# Side-chain variants of a minibinder against reverse rubrerythrin-1

The starting design is a 78-residue minibinder that lays three helices against its target, reverse rubrerythrin-1.

Target sequence: MLWRCTVCGMLHEGDAPPEKCPKCGAPAEKFVALTEEEAQKIYTSDRTNDIHMEIATLAAKIVKLAQEGIDINLDPPCVSLFKQAKDEAWVIKLRSKAEIAGHASRGKW

Starting design: SERRREVRRFSLDNMKNFAEVMEEVYGKKGREFAEKQLELIIEDFFEIVDDDEPSIEFALLFLNNIFYRIFKAFLRAQ

The two are predicted to dock like this:
Amino acid sequence: MLWRCTVCGMLHEGDAPPEKCPKCGAPAEKFVALTEEEAQKIYTSDRTNDIHMEIATLAAKIVKLAQEGIDINLDPPCVSLFKQAKDEAWVIKLRSKAEIAGHASRGKW
Amino acid sequence: SERRREVRRFSLDNMKNFAEVMEEVYGKKGREFAEKQLELIIEDFFEIVDDDEPSIEFALLFLNNIFYRIFKAFLRAQ
Repeated sequence: MLWRCTVCGMLHEGDAPPEKCPKCGAPAEKFVALTEEEAQKIYTSDRTNDIHMEIATLAAKIVKLAQEGIDINLDPPCVSLFKQAKDEAWVIKLRSKAEIAGHASRGKW
Repeated sequence: SERRREVRRFSLDNMKNFAEVMEEVYGKKGREFAEKQLELIIEDFFEIVDDDEPSIEFALLFLNNIFYRIFKAFLRAQ
């Protein structure tokens, strides 16, 4: 059963709401149980949400490493690859963030 | 910037609070697991939220998913 804190939006999976929201400290009575329909949206999107998070994380790492490689400036072929990697990973990062925001706005988060 | 400092403070406070509740509910093992997982992702998290327009709202969405993921991982490890 899923519960959502009405103050900060944090999800909790369990038979009952937590005594306190681990994020904002709100008491248990501030939690509402999600309906089966609401919970199913989150369950069916759960794995893809994790994938979006992980891809955004990896893309951010690529951007950082690519910039470091550009700054080292060893030789033109390396720098050329690092510039390409940075630009493409930045686009992936931004698109992943847009997907995350879209899922949250549609009750899939 | 002031916005970036605000997002950082908000995010760190939320991480600390999550670890504290994990200790209250699951004891030292819960807190240690949460802190270890947060330590592993904290630099990446700030790279993701560091944007042209840093947002408390986006940081909140991302943190809620991180906490949910850590919590699920802790339960599976029991």

Helix 1 of the binder rests on the target loop carrying Pro22 and Lys23. Helix 2 and the following loop turn acidic side chains toward target Lys61, Lys64 and Lys97. Helix 3 runs from a nonpolar target patch around Met53, Ile100 and Trp109 to the strand holding Met10, Leu11 and His12. All structures and binding outcomes here come from prediction rather than measurement.

Each mutant is built on, and compared with, the reference: the best design up to that point.

## 1. F62I

In silico, the F62I mutant's affinity improves over the starting design. Isoleucine, in helix 3, lies against target Met53 and Ile100 as phenylalanine does, so the smaller branched side chain may simply fit better. Elsewhere, binder Arg76 gains a salt bridge to target Glu13, while binder Ile48 loses its backbone hydrogen bond to target Lys97. The edit is carried forward.

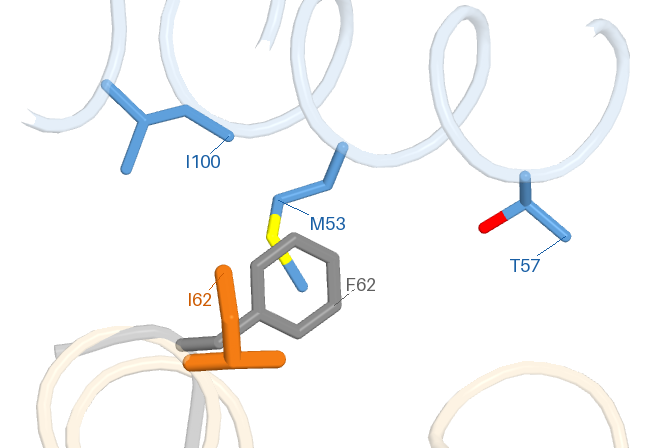
F62I beside target Met53, Thr57 and Ile100, with the old side chain gray, the new one orange and target residues blue. Here and below, any dashes link polar atoms that lie close in one sampled model; a bond that most other predictions lack is treated as absent in the text.

## 2. L61K

Given L61K, the mutant is expected to fall far short of the reference in binding. Binder Leu61 contacts target Ala104, and its backbone hydrogen-bonds to target Trp109. With lysine, the binder cannot be placed reliably, possibly because a positive charge is costly beside this nonpolar surface. Leucine stays.

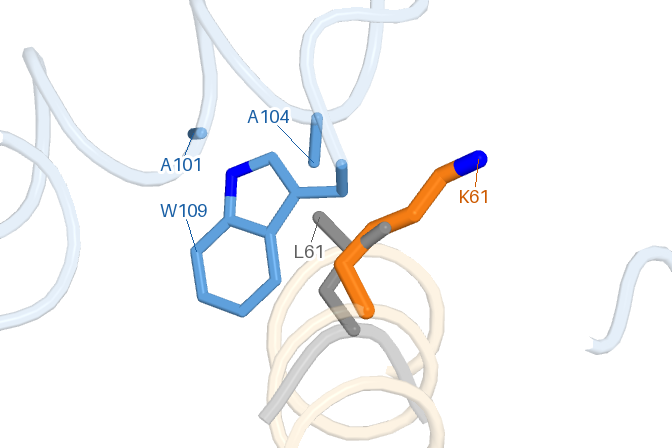
L61K beside target Ala101, Ala104 and Trp109.

## 3. I66Y

The I66Y mutant is predicted to bind much like the reference. Binder Ile66 only grazes target Met53, whereas tyrosine rests against it. Binder Asn64 gains a hydrogen bond to target Lys23, but binder Glu24 loses contact with target Lys20, so the changes may cancel. The edit is not kept.

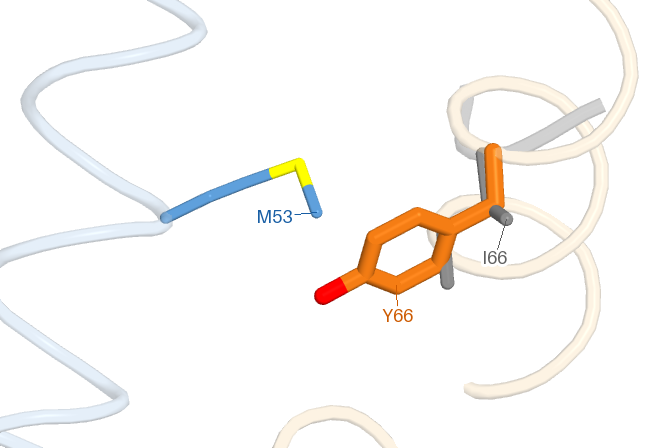
I66Y beside target Met53.

## 4. V25L and F71E

The V25L/F71E mutant is expected to show stronger binding than the reference. Binder Phe71 touches target His12, Pro18 and Pro22; glutamate leaves the prolines but hydrogen-bonds to the histidine. In helix 1, Val25 contacts target Lys20, while leucine only brushes that loop. The new polar bond is a plausible cause, but neither edit is tested alone. Both are carried forward.

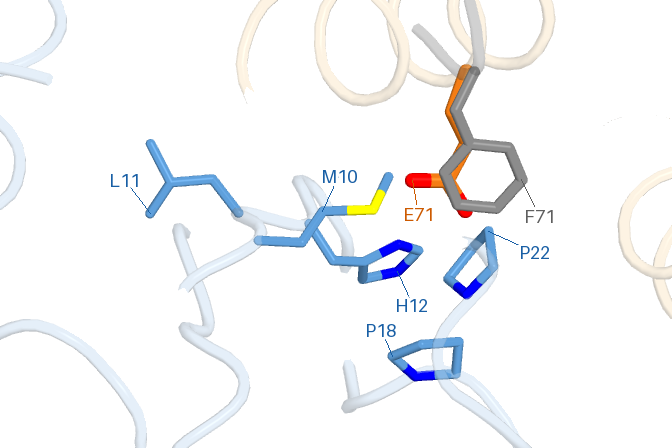
F71E among target Met10, Leu11, His12, Pro18 and Pro22.

## 5. F58Y and L61A

Following F58Y and L61A, predicted binding is greatly reduced. Binder Tyr58 keeps phenylalanine's contacts with target Lys97 and Ile100. Binder Ala61 retains the backbone bond to target Trp109 but no longer reaches Ala104, and the binder's loop loses polar links to target Trp90 and Lys93. Lost packing, the added hydroxyl or both could be responsible. Neither edit is kept.

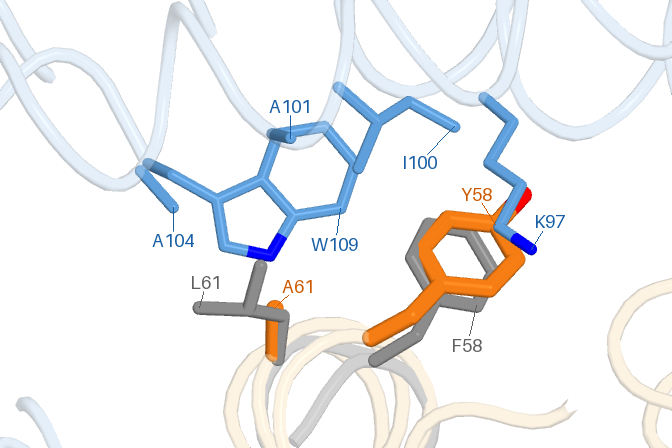
F58Y and L61A near target Lys97, Ile100, Ala104 and Trp109.

## 6. D44E

In silico, the D44E mutant's affinity is on par with the reference. Either acid in helix 2 touches target Thr57, but the longer glutamate loses the salt bridge to target Lys61, suggesting that this pairing contributes little. Aspartate stays.

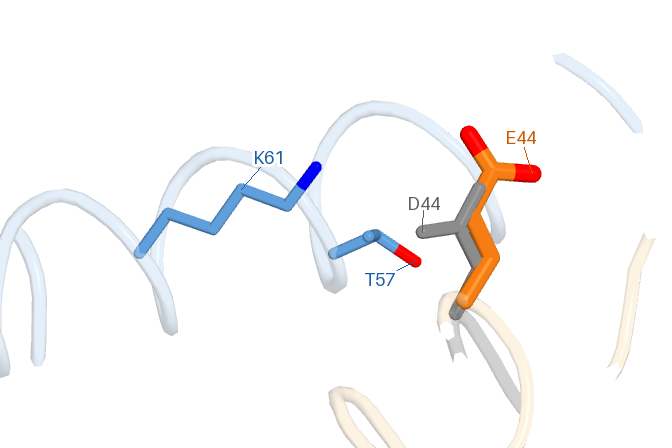
D44E beside target Thr57 and Lys61.

## 7. L25R

Given L25R, the mutant is expected to bind far more weakly than the reference. Binder Leu25 makes only glancing contact with target Pro18, Glu19, Lys20 and Pro22, yet arginine yields no trustworthy model of the complex. A long cationic side chain may crowd the loop or repel its Lys20. Leucine stays.

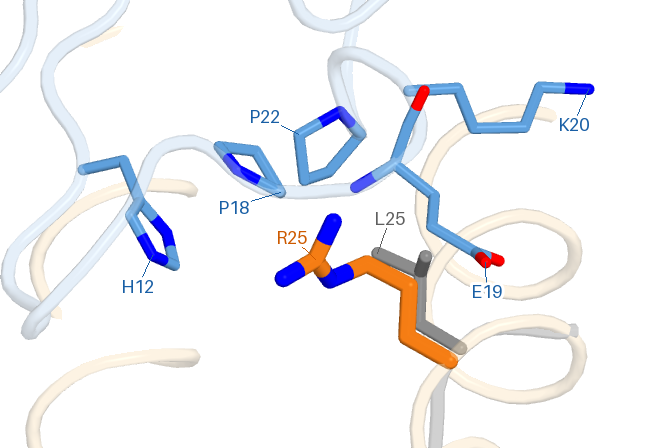
L25R, laid onto the earlier design's pose, near target His12, Pro18, Glu19, Lys20 and Pro22.

## 8. V21N

The V21N mutant is a stronger predicted binder than the reference. Valine, in helix 1, simply leans on target Lys20 and Pro22. Asparagine keeps the proline contact and hydrogen-bonds to Lys20 and the Pro22 backbone, probably a better match for the loop's exposed polar groups. Binder Leu25 also settles onto these residues, although binder Asn17 loses its bond to the target Lys23 backbone. The edit is carried forward.

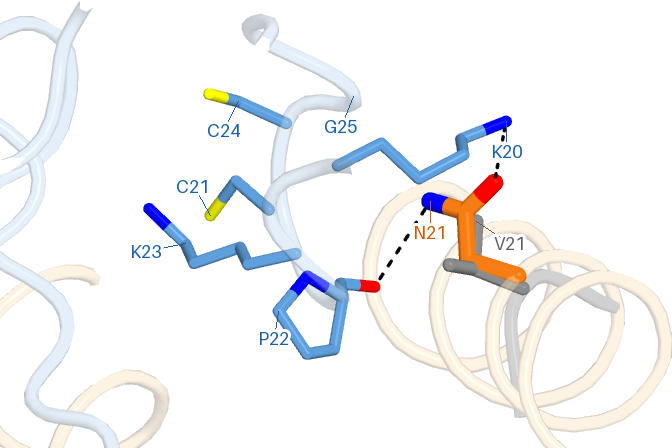
V21N against the target loop from Lys20 to Gly25.

## 9. L25A

The L25A mutant is expected to show much weaker binding than the reference. Binder Leu25 now covers target Glu19, Lys20 and Pro22, whereas alanine makes no lasting contact. The hydrogen bond from binder Asn21 to target Lys20 also disappears, so leucine's bulk may support its neighbor as well. Leucine stays.

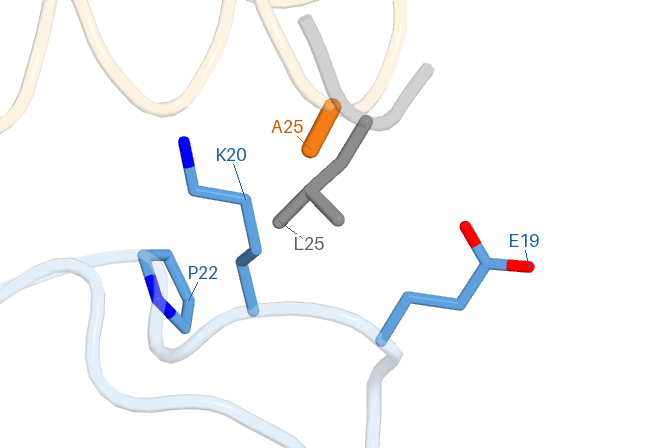
L25A beside target Glu19, Lys20 and Pro22.

## 10. I48Y

Following I48Y, modelled binding is reduced. Binder Ile48 sits on target Ala56 and Thr57, with a backbone hydrogen bond to Lys97. Tyrosine keeps Ala56 and reaches target Met53 and Ile100, but gives up Thr57 and the bond. Binder Asp52 also loses its salt bridge to target Lys93, suggesting that the ring displaces helix 2 and the adjoining loop. Isoleucine stays.

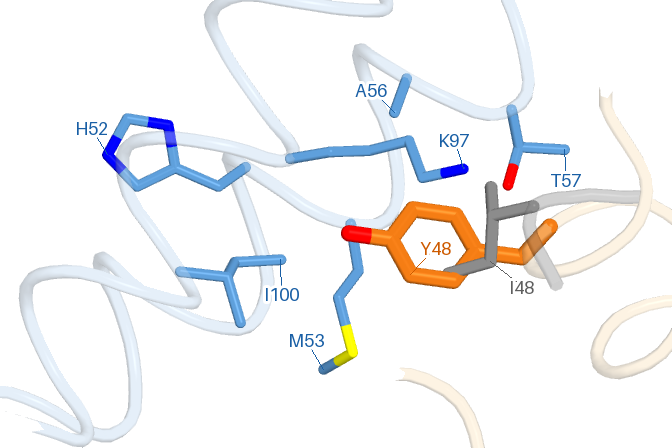
I48Y among target Met53, Ala56, Thr57, Lys97 and Ile100.

## 11. R69K

In silico, the R69K mutant's affinity improves over the reference. Arginine and lysine both bridge from helix 3 to target Asp46 and Asp50, and binder Lys72 loses its own bridge to Asp46. These contacts do not explain the gain. The edit is carried forward.

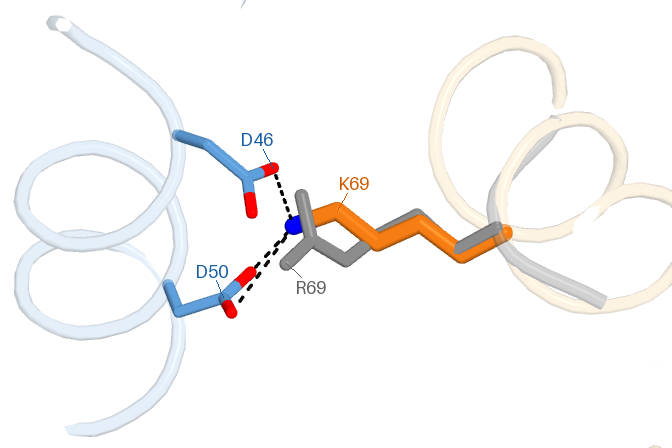
R69K beside target Asp46 and Asp50.

## 12. N64W

Given N64W, the mutant is expected to fall short of the reference in binding. Binder Asn64 hydrogen-bonds to the backbone of target Cys8 and touches Met10 and Lys23. Tryptophan merely rests on Cys8, and contacts along helix 2 rearrange. The site appears to suit a compact polar group better than a bulky ring. Asparagine stays.

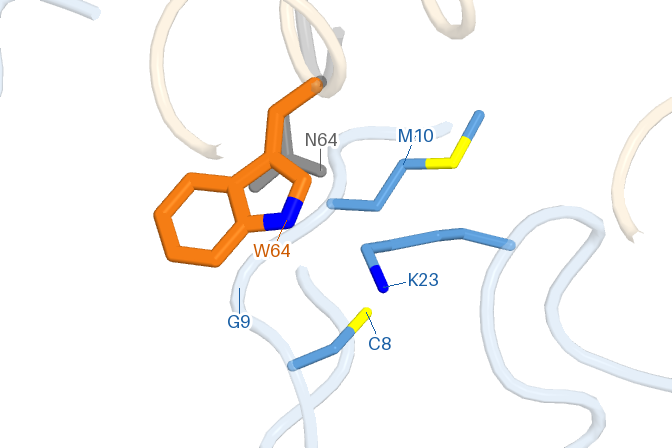
N64W beside target Cys8, Gly9, Met10 and Lys23.

## 13. I48W and N64H

The I48W/N64H mutant is a weaker predicted binder than the reference. Like tyrosine, binder Trp48 trades target Thr57 and Lys97 for Met53 and Ile100. Binder His64 preserves the bond to target Cys8 and the Lys23 contact, but touches Gly9 instead of Met10. The resemblance to I48Y is suggestive, though the loss cannot be assigned to either edit. Neither is kept.

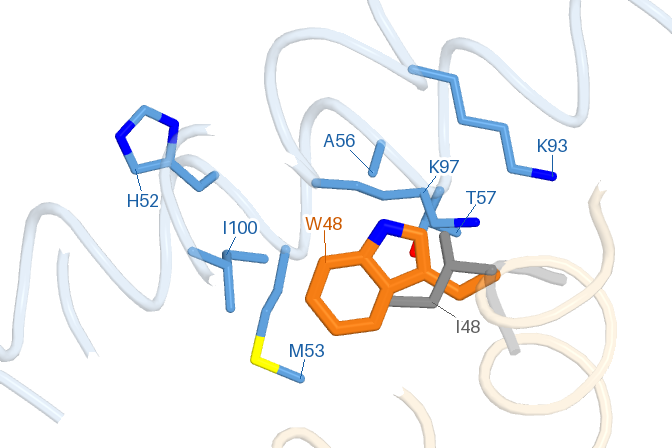
I48W among target Met53, Ala56, Thr57, Lys97 and Ile100.

## 14. F18I

The F18I mutant is expected to show weaker binding than the reference. Both side chains reach target Pro22 from helix 1, so the contacts offer no clear explanation. Aromatic rings often stack well on proline, which isoleucine may not match. Phenylalanine stays.

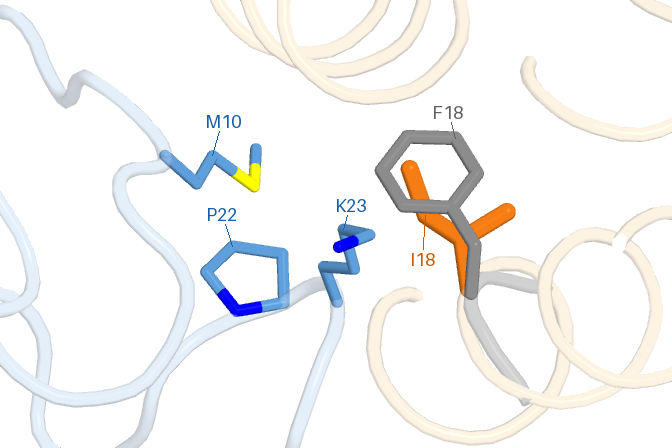
F18I beside target Met10, Pro22 and Lys23.

## 15. E47D

Following E47D, computed binding is essentially unaltered. The shorter acid in helix 2 keeps the salt bridge to target Lys64, loses contact with Thr57 and Lys61, and gains a backbone hydrogen bond to Lys93. Nearby contacts shift in both directions, and charge seems to matter more than length. Glutamate stays.

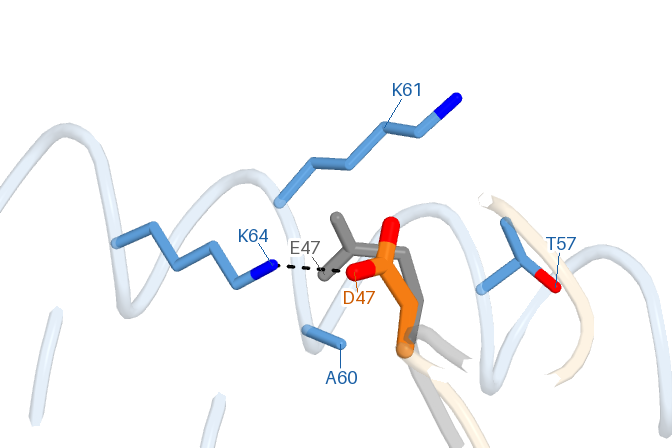
E47D beside target Thr57, Ala60, Lys61 and Lys64.

## 16. L61Q

In silico, the L61Q mutant's affinity is on par with the reference. Glutamine preserves leucine's contact with target Ala104 and the backbone bond to Trp109. It also lies against target Ile100 and Trp109 and hydrogen-bonds to the Ile100 backbone, gains perhaps offset by the cost of burying an amide. Leucine stays.

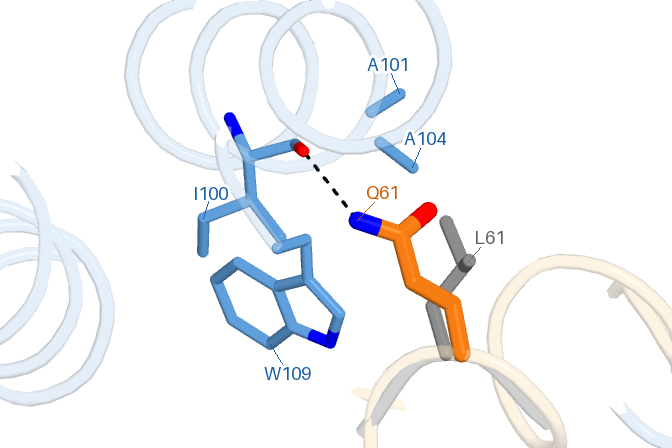
L61Q beside target Ile100, Ala101, Ala104 and Trp109.

## The best design and what the predictions favor

The best design is mutant 11, which carries V21N, V25L, F62I, R69K and F71E. It is predicted to bind far better than the starting design, through a confidently modelled interface.

Final sequence: SERRREVRRFSLDNMKNFAENMEELYGKKGREFAEKQLELIIEDFFEIVDDDEPSIEFALLILNNIFYKIEKAFLRAQ

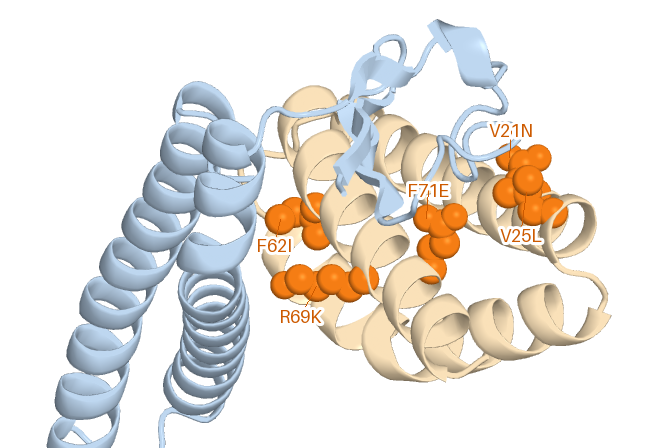
The final complex, with the target pale blue, the binder pale orange and side chains that differ from the start as orange spheres.

Against the target's Lys20–Pro22 loop, the predictions favor an aromatic ring at binder position 18, a hydrogen-bonding amide at 21 and leucine at 25. Both alanine and arginine at 25 are very costly.

Along helix 2 and the next loop, they favor acids facing the target's lysines, with either length tolerated at binder positions 44 and 47. Binder position 48 does better with isoleucine than with a large aromatic ring.

In helix 3, they favor isoleucine at 62 on the nonpolar patch, asparagine at 64 beside target Cys8, and lysine at 69 against target Asp46 and Asp50. Glutamate at 71 pairs with target His12, though its benefit is seen only together with V25L. Binder position 61 appears to need an uncharged side chain long enough to reach target Ala104: leucine or glutamine serves, whereas lysine, or alanine combined with F58Y, is best avoided.